Designing a nanobody against S-adenosylmethionine decarboxylase proenzyme

The surface this nanobody covers on bacterial S-adenosylmethionine decarboxylase proenzyme spans two helices, their neighboring loops and a strand near the C-terminus. It is rich in charged side chains, with aliphatic ones scattered among them. All structures and outcomes here are computed, and none has been checked by experiment.

Target sequence: MKALGRQLVVELWGCERNLNEPEEIRRALQEAVDRANATGLDIQVHTFNPHGVSGVAVIAESHISLHTWPELEYVALDVFTCGDKAIPEAAVEVFRELFRPQRVEVLEIKRGIQL

Starting nanobody: EVQLVESGGGLVQPGGSLRLSCAASGFTSDDTSAYWVRQAPGKGLEWVATISDDGDNTYYVDSVKGRFTISRDNAKKSLYLQMNSLRAEDTAVYYCARYDYDDDSGSYIRIYQYYRGQGTLVTVSS

Predicted starting complex, target first:
């Protein structure tokens, strides 16, 4: 049974650094697209008061997105890729390096399964 | 019981070569994408190379392109890193890493676990 896409839903808890660093997060989104073997179309990063960052990389037929809660040391990360050549797990490793979480939980949801 | 065991590290002169091996055991999932990462003294982890689950696609950090080759043998559950033209800045502990996943709760969902070995030391010095 073949899915159209693979979506990794990722929890990063106990993050040590960079949760409120929009330029580091933008760079990491580009790196994540590259390491996942995806084709990047656009990257948008938004900061909030008093803190927190949301970021999205739009990639061909999918996306990588994240939201940070510096006050909770928590990042919610989505890595959605389509096609047989993509390696979405590799994108998660970029954010392990960036945020240095103490605990990471990764759940894959297969999208577009025709039953 | 899930293990990743690296071997093949050692002391080598600049310009030399080493071949690292990683033996996987106890994994329940099919073969997954796999990685080499390294940690130089006093530095954080640096990604070195990625290989796809079937071995058909490889990716490298720019500093090692043309010098290092990642490969795998899925029948032997082994991952390799051929390192040529070694430089002093390649000195690091090298780790292999991959995910395992638990049984699906149906056909839609996988829960992943990340594993990284204990590492093998590569020292490049005259």
């Amino acid at each position: 049974m073949k899915a159209l896409g693979r979506q990794l839903v990722v929890e990063l808890w106990g993050c040590e650094r960079n949760l409120n660093e929009p330029e580091e997060i933008r760079r990491a989104l580009q790196e994540a697209v590259d390491r996942a073997n995806a084709t990047g179309l656009d990257i948008q990063v938004h900061t909030f008061n008093p803190h927190g960052v949301s970021g999205v990389a739009v990639i061909a037929e999918s996306h990588i997105s994240l939201h940070t809660w510096p006050e909770l040391e928590y990042v919610a990360l989505d890595v959605f890729t389509c096609g047989d050549k993509a390696i979405p797990e590799a994108a998660v490793e970029v954010f392990r390096e960036l945020f240095r979480p103490q605990r990471v939980e990764v759940l894959e949801i297969k999208r577009g399964i025709q039953l | 019981e899930v293990q990743l065991v690296e071997s093949g590290g050692g002391l080598v002169q600049p310009g030399g070569s080493l071949r690292l091996s990683c033996a996987a055991s106890g994994f329940t999932s099919d073969d997954t994408s796999a990685y080499w990462v390294r940690q130089a003294p006093g530095k954080g982890l640096e990604w070195v190379a990625t290989i796809s689950d079937d071995g058909d696609n490889t990716y490298y950090v720019d500093s090692v392109k043309g010098r290092f080759t990642i490969s795998r043998d899925n029948a032997k559950k082994s991952l390799y890193l051929q390192m040529n033209s070694l430089r002093a800045e390649d000195t690091a502990v090298y780790y292999c890493a991959r995910y395992d996943y638990d049984d699906d709760s149906g056909s839609y969902i996988r829960i992943y676990q990340y594993y990284r070995g204990q590492g093998t030391l590569v020292t490049v010095s005259s």

Numbering runs sequentially along each chain, without an antibody scheme. Each round makes one change to the best nanobody so far, called the incumbent.

What does Y99F do in CDR3, where Tyr99 rests on the target's Glu89 and hydrogen bonds to Glu93 and Arg96? Predicted binding is greatly reduced. No reliable pose emerges, but since phenylalanine lacks only the hydroxyl, the lost hydrogen bonds are the likely cause.

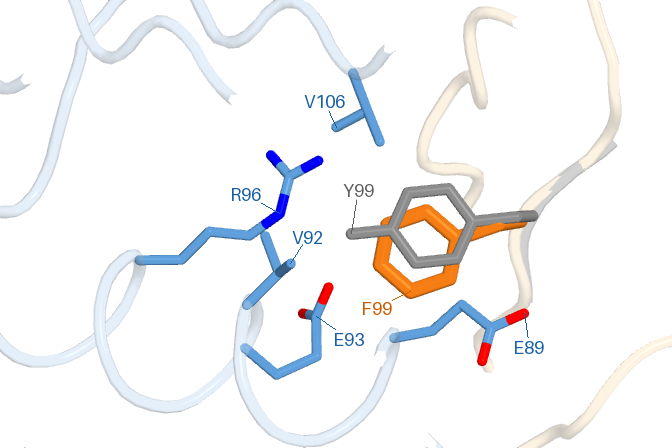
Y99F laid onto the earlier pose, with the old side chain gray, the new one orange and target residues, including Glu89, Glu93 and Arg96, blue. Here and below, any dashes link polar atoms that lie close in one sampled model; the text counts only contacts that most of the models share.

How does Y99K fare, putting a positive charge in place of the same tyrosine beside the target's Glu89 and Glu93? It is strongly disfavored by the calculation, and the binder cannot be placed with confidence. A flexible amine apparently cannot replace a hydroxyl held out on a rigid ring.

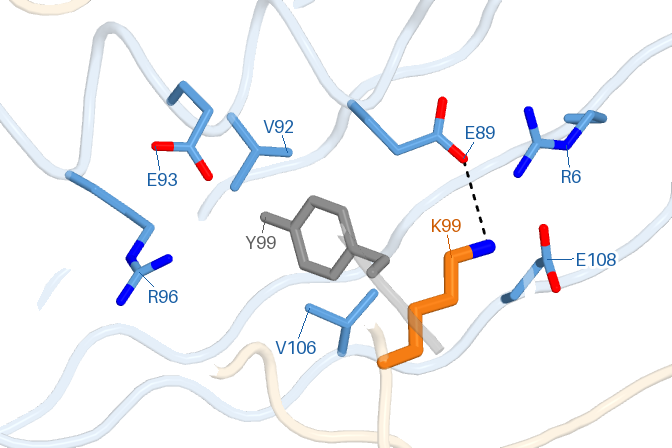
Y99K among target residues including Glu89, Glu93, Arg96 and Glu108.

What about Y114I, which replaces a CDR3 tyrosine that lies against the target's Glu93 and Arg96 and hydrogen bonds to the glutamate? This variant is predicted to bind far worse. Its pose is uncertain, though isoleucine presumably lacks both the reach and the polar tip that this helix calls for.

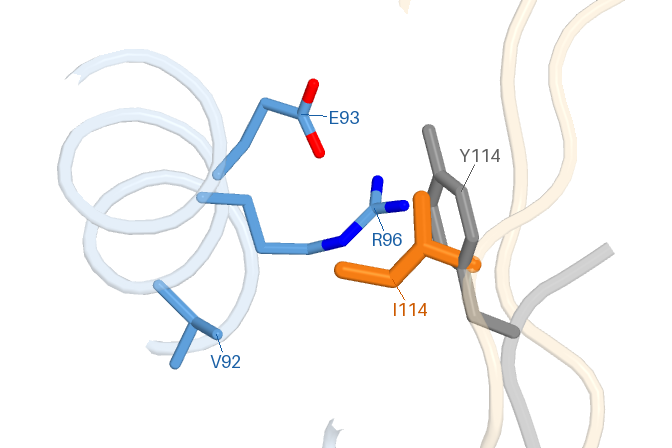
Y114I beside the target's Val92, Glu93 and Arg96.

What happens with Y114F, which keeps that ring but removes the hydroxyl bonded to the target's Glu93? The change is computed to be highly unfavorable, again with no dependable pose. Both replacements lack the hydroxyl, which suggests that the hydrogen bond matters and a ring alone is insufficient.

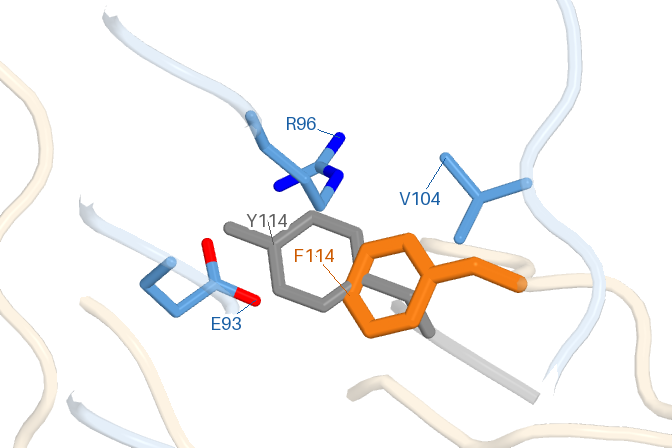
Y114F with the target's Glu93, Arg96 and Val104.

What comes of S107G, at a CDR3 serine that only grazes the target's Met1, Lys110 and Ile113? Predicted binding is improved, and the variant becomes the incumbent. Gly107 still brushes Met1 and Lys110, while the binder's Tyr112 stops leaning on the target's Glu89. These contacts do not explain the gain. Glycine's backbone freedom may help the adjoining residues lie along the target's strand.

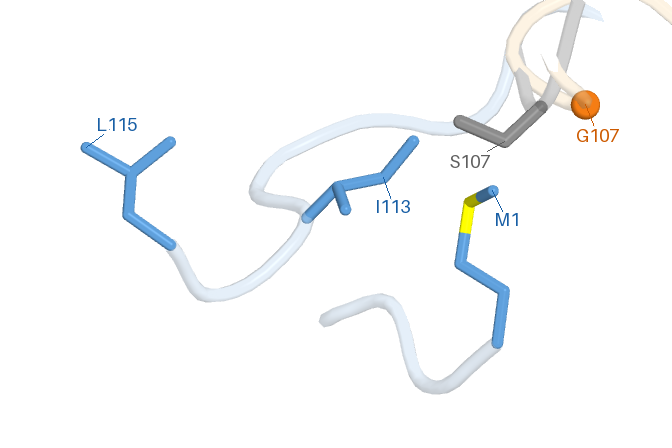
S107G near the target's Met1, Ile113 and Leu115.

How does the design respond to I111L, where Ile111 of CDR3 sits against the target's Leu107? The swap is predicted to be severely damaging and leaves no trustworthy pose. The side chains are equal in size, so shape may be responsible: isoleucine branches next to the backbone, which suits an extended chain.

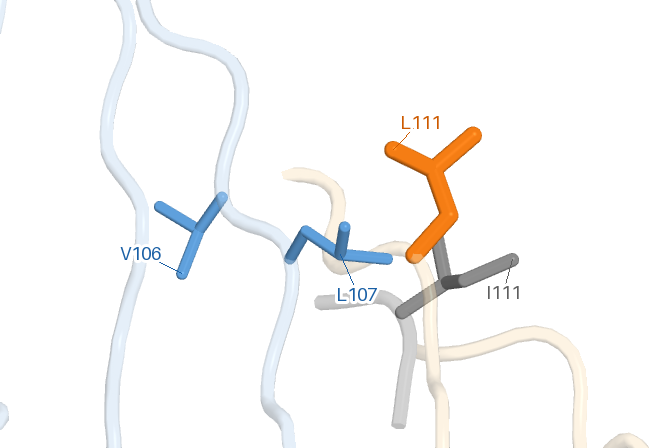
I111L next to the target's Val106 and Leu107.

What is the effect of S33P in CDR1, where Ser33 makes only glancing contact with the target's Ile87 and Glu89? Predicted binding is essentially unchanged, so serine stays. Pro33 settles against both residues and the binder's Tyr99 reaches the target's Val106, but the binder's Ile111 leaves the target's Leu107. The gains and the loss may cancel.

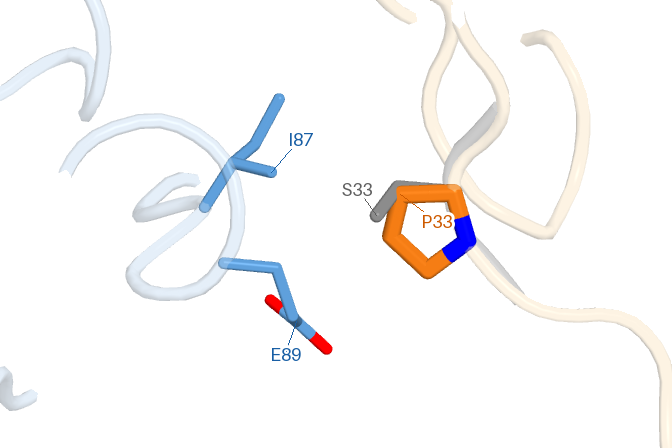
S33P beside the target's Ile87 and Glu89.

What follows from N57V in CDR2, where Asn57 scarcely reaches the target's Lys85? The variant is predicted to bind far better and takes over as incumbent. Val57 nestles against the target's Asn37 and Ile87, and the binder's Asp54 and Asp56 form salt bridges with Lys85. The binder's Tyr59 gains a hydrogen bond to the backbone of the target's Asp34 while leaving Ile87, and the binder's Ile111 slips off the target's Leu107. A compact nonpolar side chain probably seats CDR2 so that its acidic groups can meet the lysine.

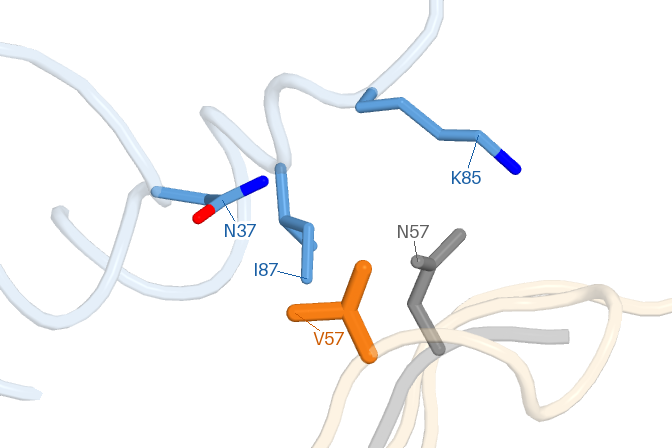
N57V with the target's Asn37, Lys85 and Ile87.

What does R110K do, given that the binder's Arg110 lies on the target's Glu108, pairs with it backbone to backbone, and sits near the like charge of the target's Lys110? It is computed to be very unfavorable. Lysine keeps the same contacts, so they offer no explanation, though arginine's broad, flat guanidinium group may supply something an amine cannot.

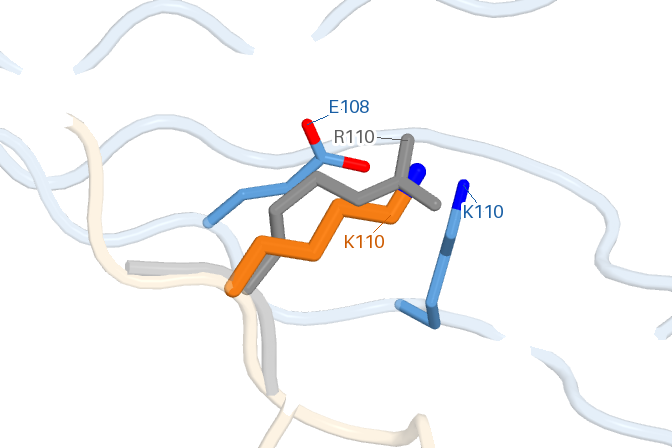
R110K opposite the target's Glu108 and Lys110.

How does S33R turn out, placing a long cation where serine lightly meets the target's Ile87 and Glu89? Predicted binding is sharply reduced, and the pose becomes unreliable. Since proline is tolerated here, arginine may simply be too large, despite the nearby glutamate.

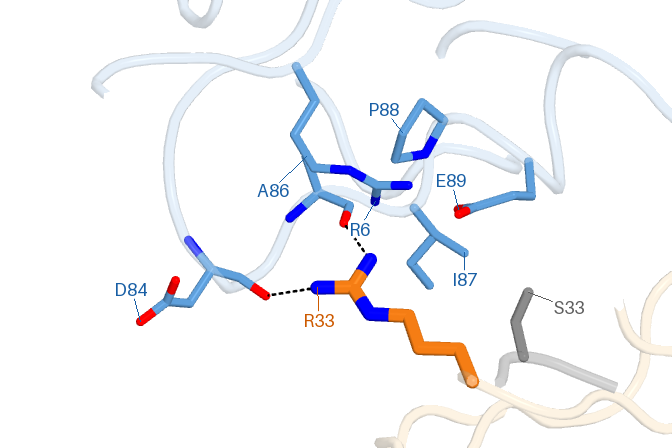
S33R amid target residues including Arg6, Asp84, Ile87 and Glu89.

What about Y59H in CDR2, where Tyr59 covers the target's Asp34, Arg35 and Asn37, hydrogen bonding to Asn37 and the Asp34 backbone? The change is favored by the calculation and is carried forward. His59 rests on Arg35 and Asn37 without those hydrogen bonds, and the binder's Tyr108 loses its packing with the target's Met1. Lost contacts hardly account for an improvement, but the smaller ring might fit this polar patch more comfortably.

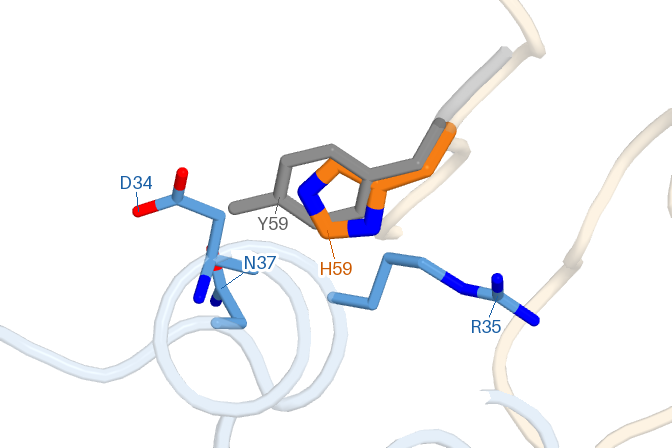
Y59H by the target's Asp34, Arg35 and Asn37.

With Val57 and His59 in place, what does S33P do at the serine that still skims the target's Ile87 and Glu89? It is predicted to be tolerated, without real gain, and is not kept. Proline again makes closer contact with both, while the binder's Arg110 comes near the target's Arg6. That repulsion may offset the packing, or the packing may be worth little.

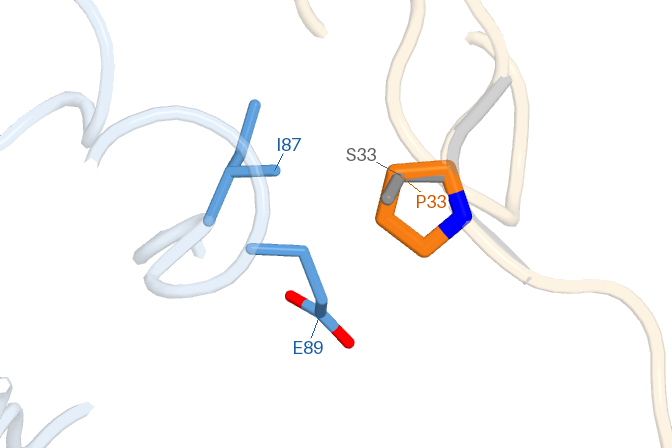
S33P with the target's Ile87 and Glu89 alongside.

What happens when R110E reverses the charge of the binder arginine lying on the target's Glu108 and near its Lys110? The variant is predicted to bind much worse. Glutamate keeps the backbone pairing and forms a salt bridge with the target's Lys110, but no longer rests on Glu108. Repulsion from Glu108 may contribute, yet lysine also fares badly here, which points to a need for arginine itself beyond its charge.

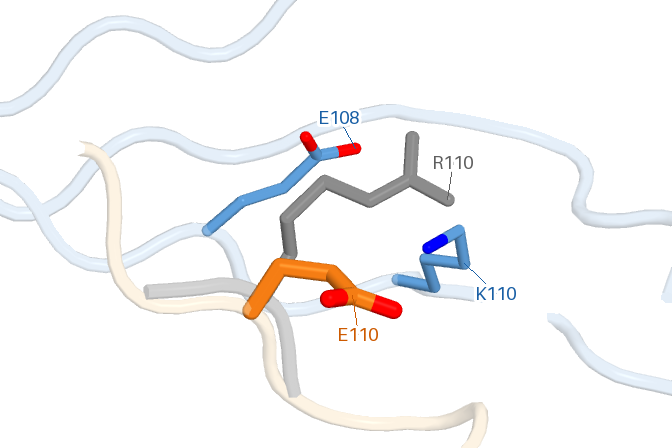
R110E facing the target's Glu108 and Lys110.

How does I111L fare in the present incumbent, whose Ile111 only brushes the target's Val106? It is computed to be unfavorable. Leu111 meets the target's Leu107, and the binder's Tyr112 gains packing and a hydrogen bond with the target's Glu89. The added contacts leave the decline unexplained, although a backbone preference for isoleucine would fit both rounds at this position.

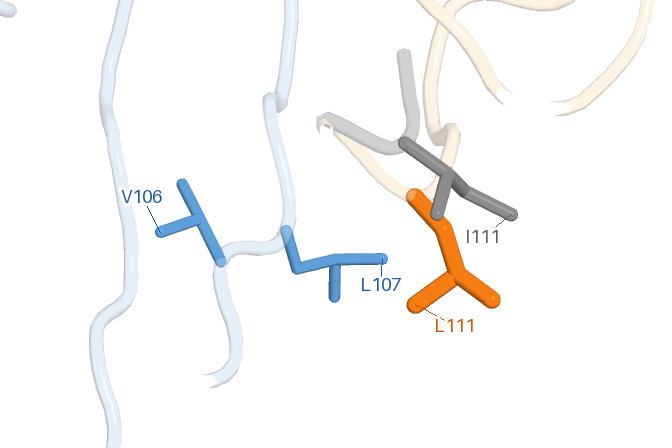
I111L alongside the target's Val106 and Leu107.

What results from S52N, where Ser52 of CDR2 leans on the target's Ile87? Predicted binding stays about the same, and the incumbent stands. Asn52 keeps that contact, while the salt bridge from the binder's Asp54 to the target's Lys85 disappears. That bridge may be dispensable as long as the binder's Asp56 still holds the lysine.

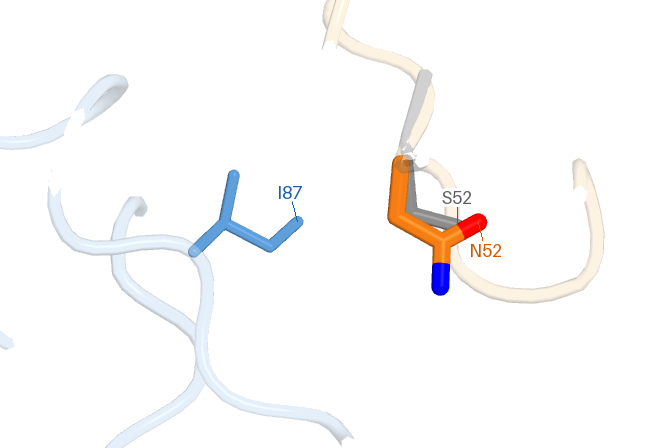
S52N next to the target's Ile87.

What does Y35K do in CDR1, where Tyr35 lies across the target's Glu89, Ala90 and Glu93 and hydrogen bonds to the Ala90 backbone? The calculation disfavors it. Lys35 contacts Glu93 and forms a salt bridge with it, but gives up Glu89 and Ala90. The binder's Tyr114 loses its hydrogen bond to Glu93, although its Tyr99 and Tyr108 gain packing with the target's Glu93 and Met1, respectively. The new charge pair probably cannot repay the lost ring coverage and hydrogen bonds.

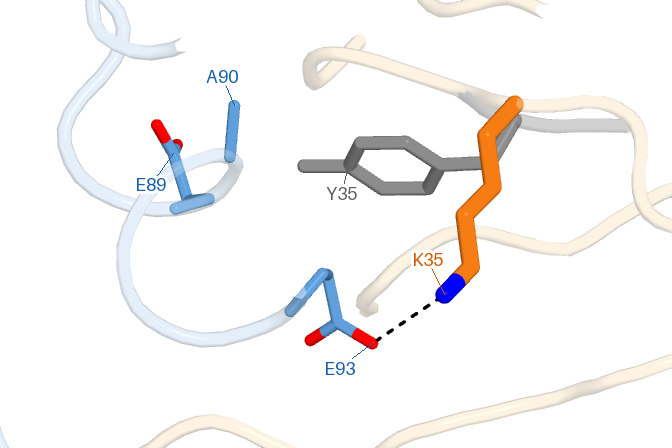
Y35K with the target's Glu89, Ala90 and Glu93.

What is the effect of V57N, which restores asparagine where the binder's valine touches the target's Asn37, Lys85 and Ile87? Predicted binding is reduced, so valine remains. Asn57 hydrogen bonds to Asn37, but the packing goes, as do the salt bridges from the binder's Asp54 and Asp56 to Lys85. The reversal supports the idea that valine positions the surrounding loop.

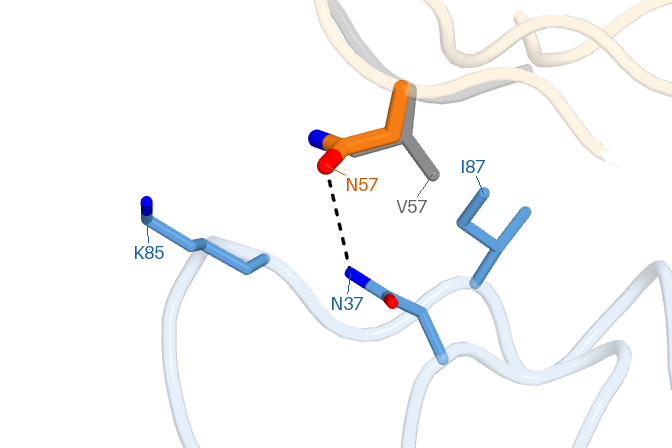
V57N near the target's Asn37, Lys85 and Ile87.

The best design overall carries S107G, N57V and Y59H. It is predicted to bind far better than the starting nanobody, and its interface is modelled with confidence.

Final nanobody: EVQLVESGGGLVQPGGSLRLSCAASGFTSDDTSAYWVRQAPGKGLEWVATISDDGDVTHYVDSVKGRFTISRDNAKKSLYLQMNSLRAEDTAVYYCARYDYDDDSGGYIRIYQYYRGQGTLVTVSS

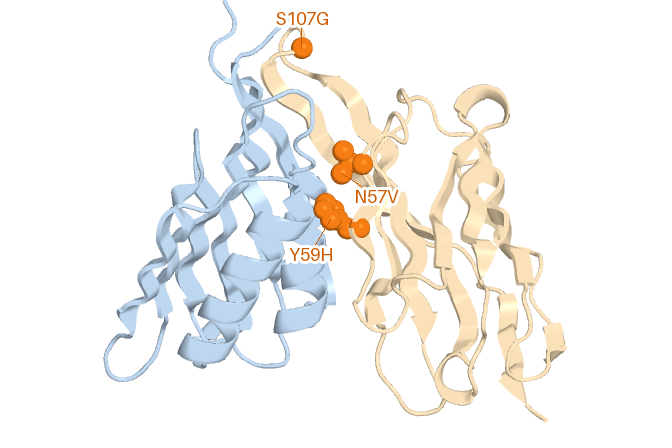
The whole final complex, with the target pale blue, the binder pale orange and the side chains that differ from the start as orange spheres.

What does this target want from a binder? Along the target helix bearing Glu89, Glu93 and Arg96, the predictions favor tyrosines at binder positions 35, 99 and 114, with the hydroxyl apparently crucial at 99 and 114. Along the target's strand, the binder's Tyr108, Arg110 and Tyr112 pair their backbones with Lys110, Glu108 and Val106, respectively. The favored form of this CDR3 stretch has glycine at 107, arginine at 110 and isoleucine at 111, while its tyrosines remain untested. In CDR2, the predictions favor a compact, nonpolar valine at 57 against the target's Ile87, with aspartates in reach of the target's Lys85, and histidine over tyrosine at 59.

The predictions argue against trading the binder's helix-facing tyrosines for charged or purely nonpolar side chains, and against a bulky cation at position 33, although proline there and asparagine at 52 are tolerated. They also warn against trusting a swap because it looks conservative or adds a salt bridge: Y99F, Y114F, R110K, I111L, R110E and Y35K all reduce predicted binding.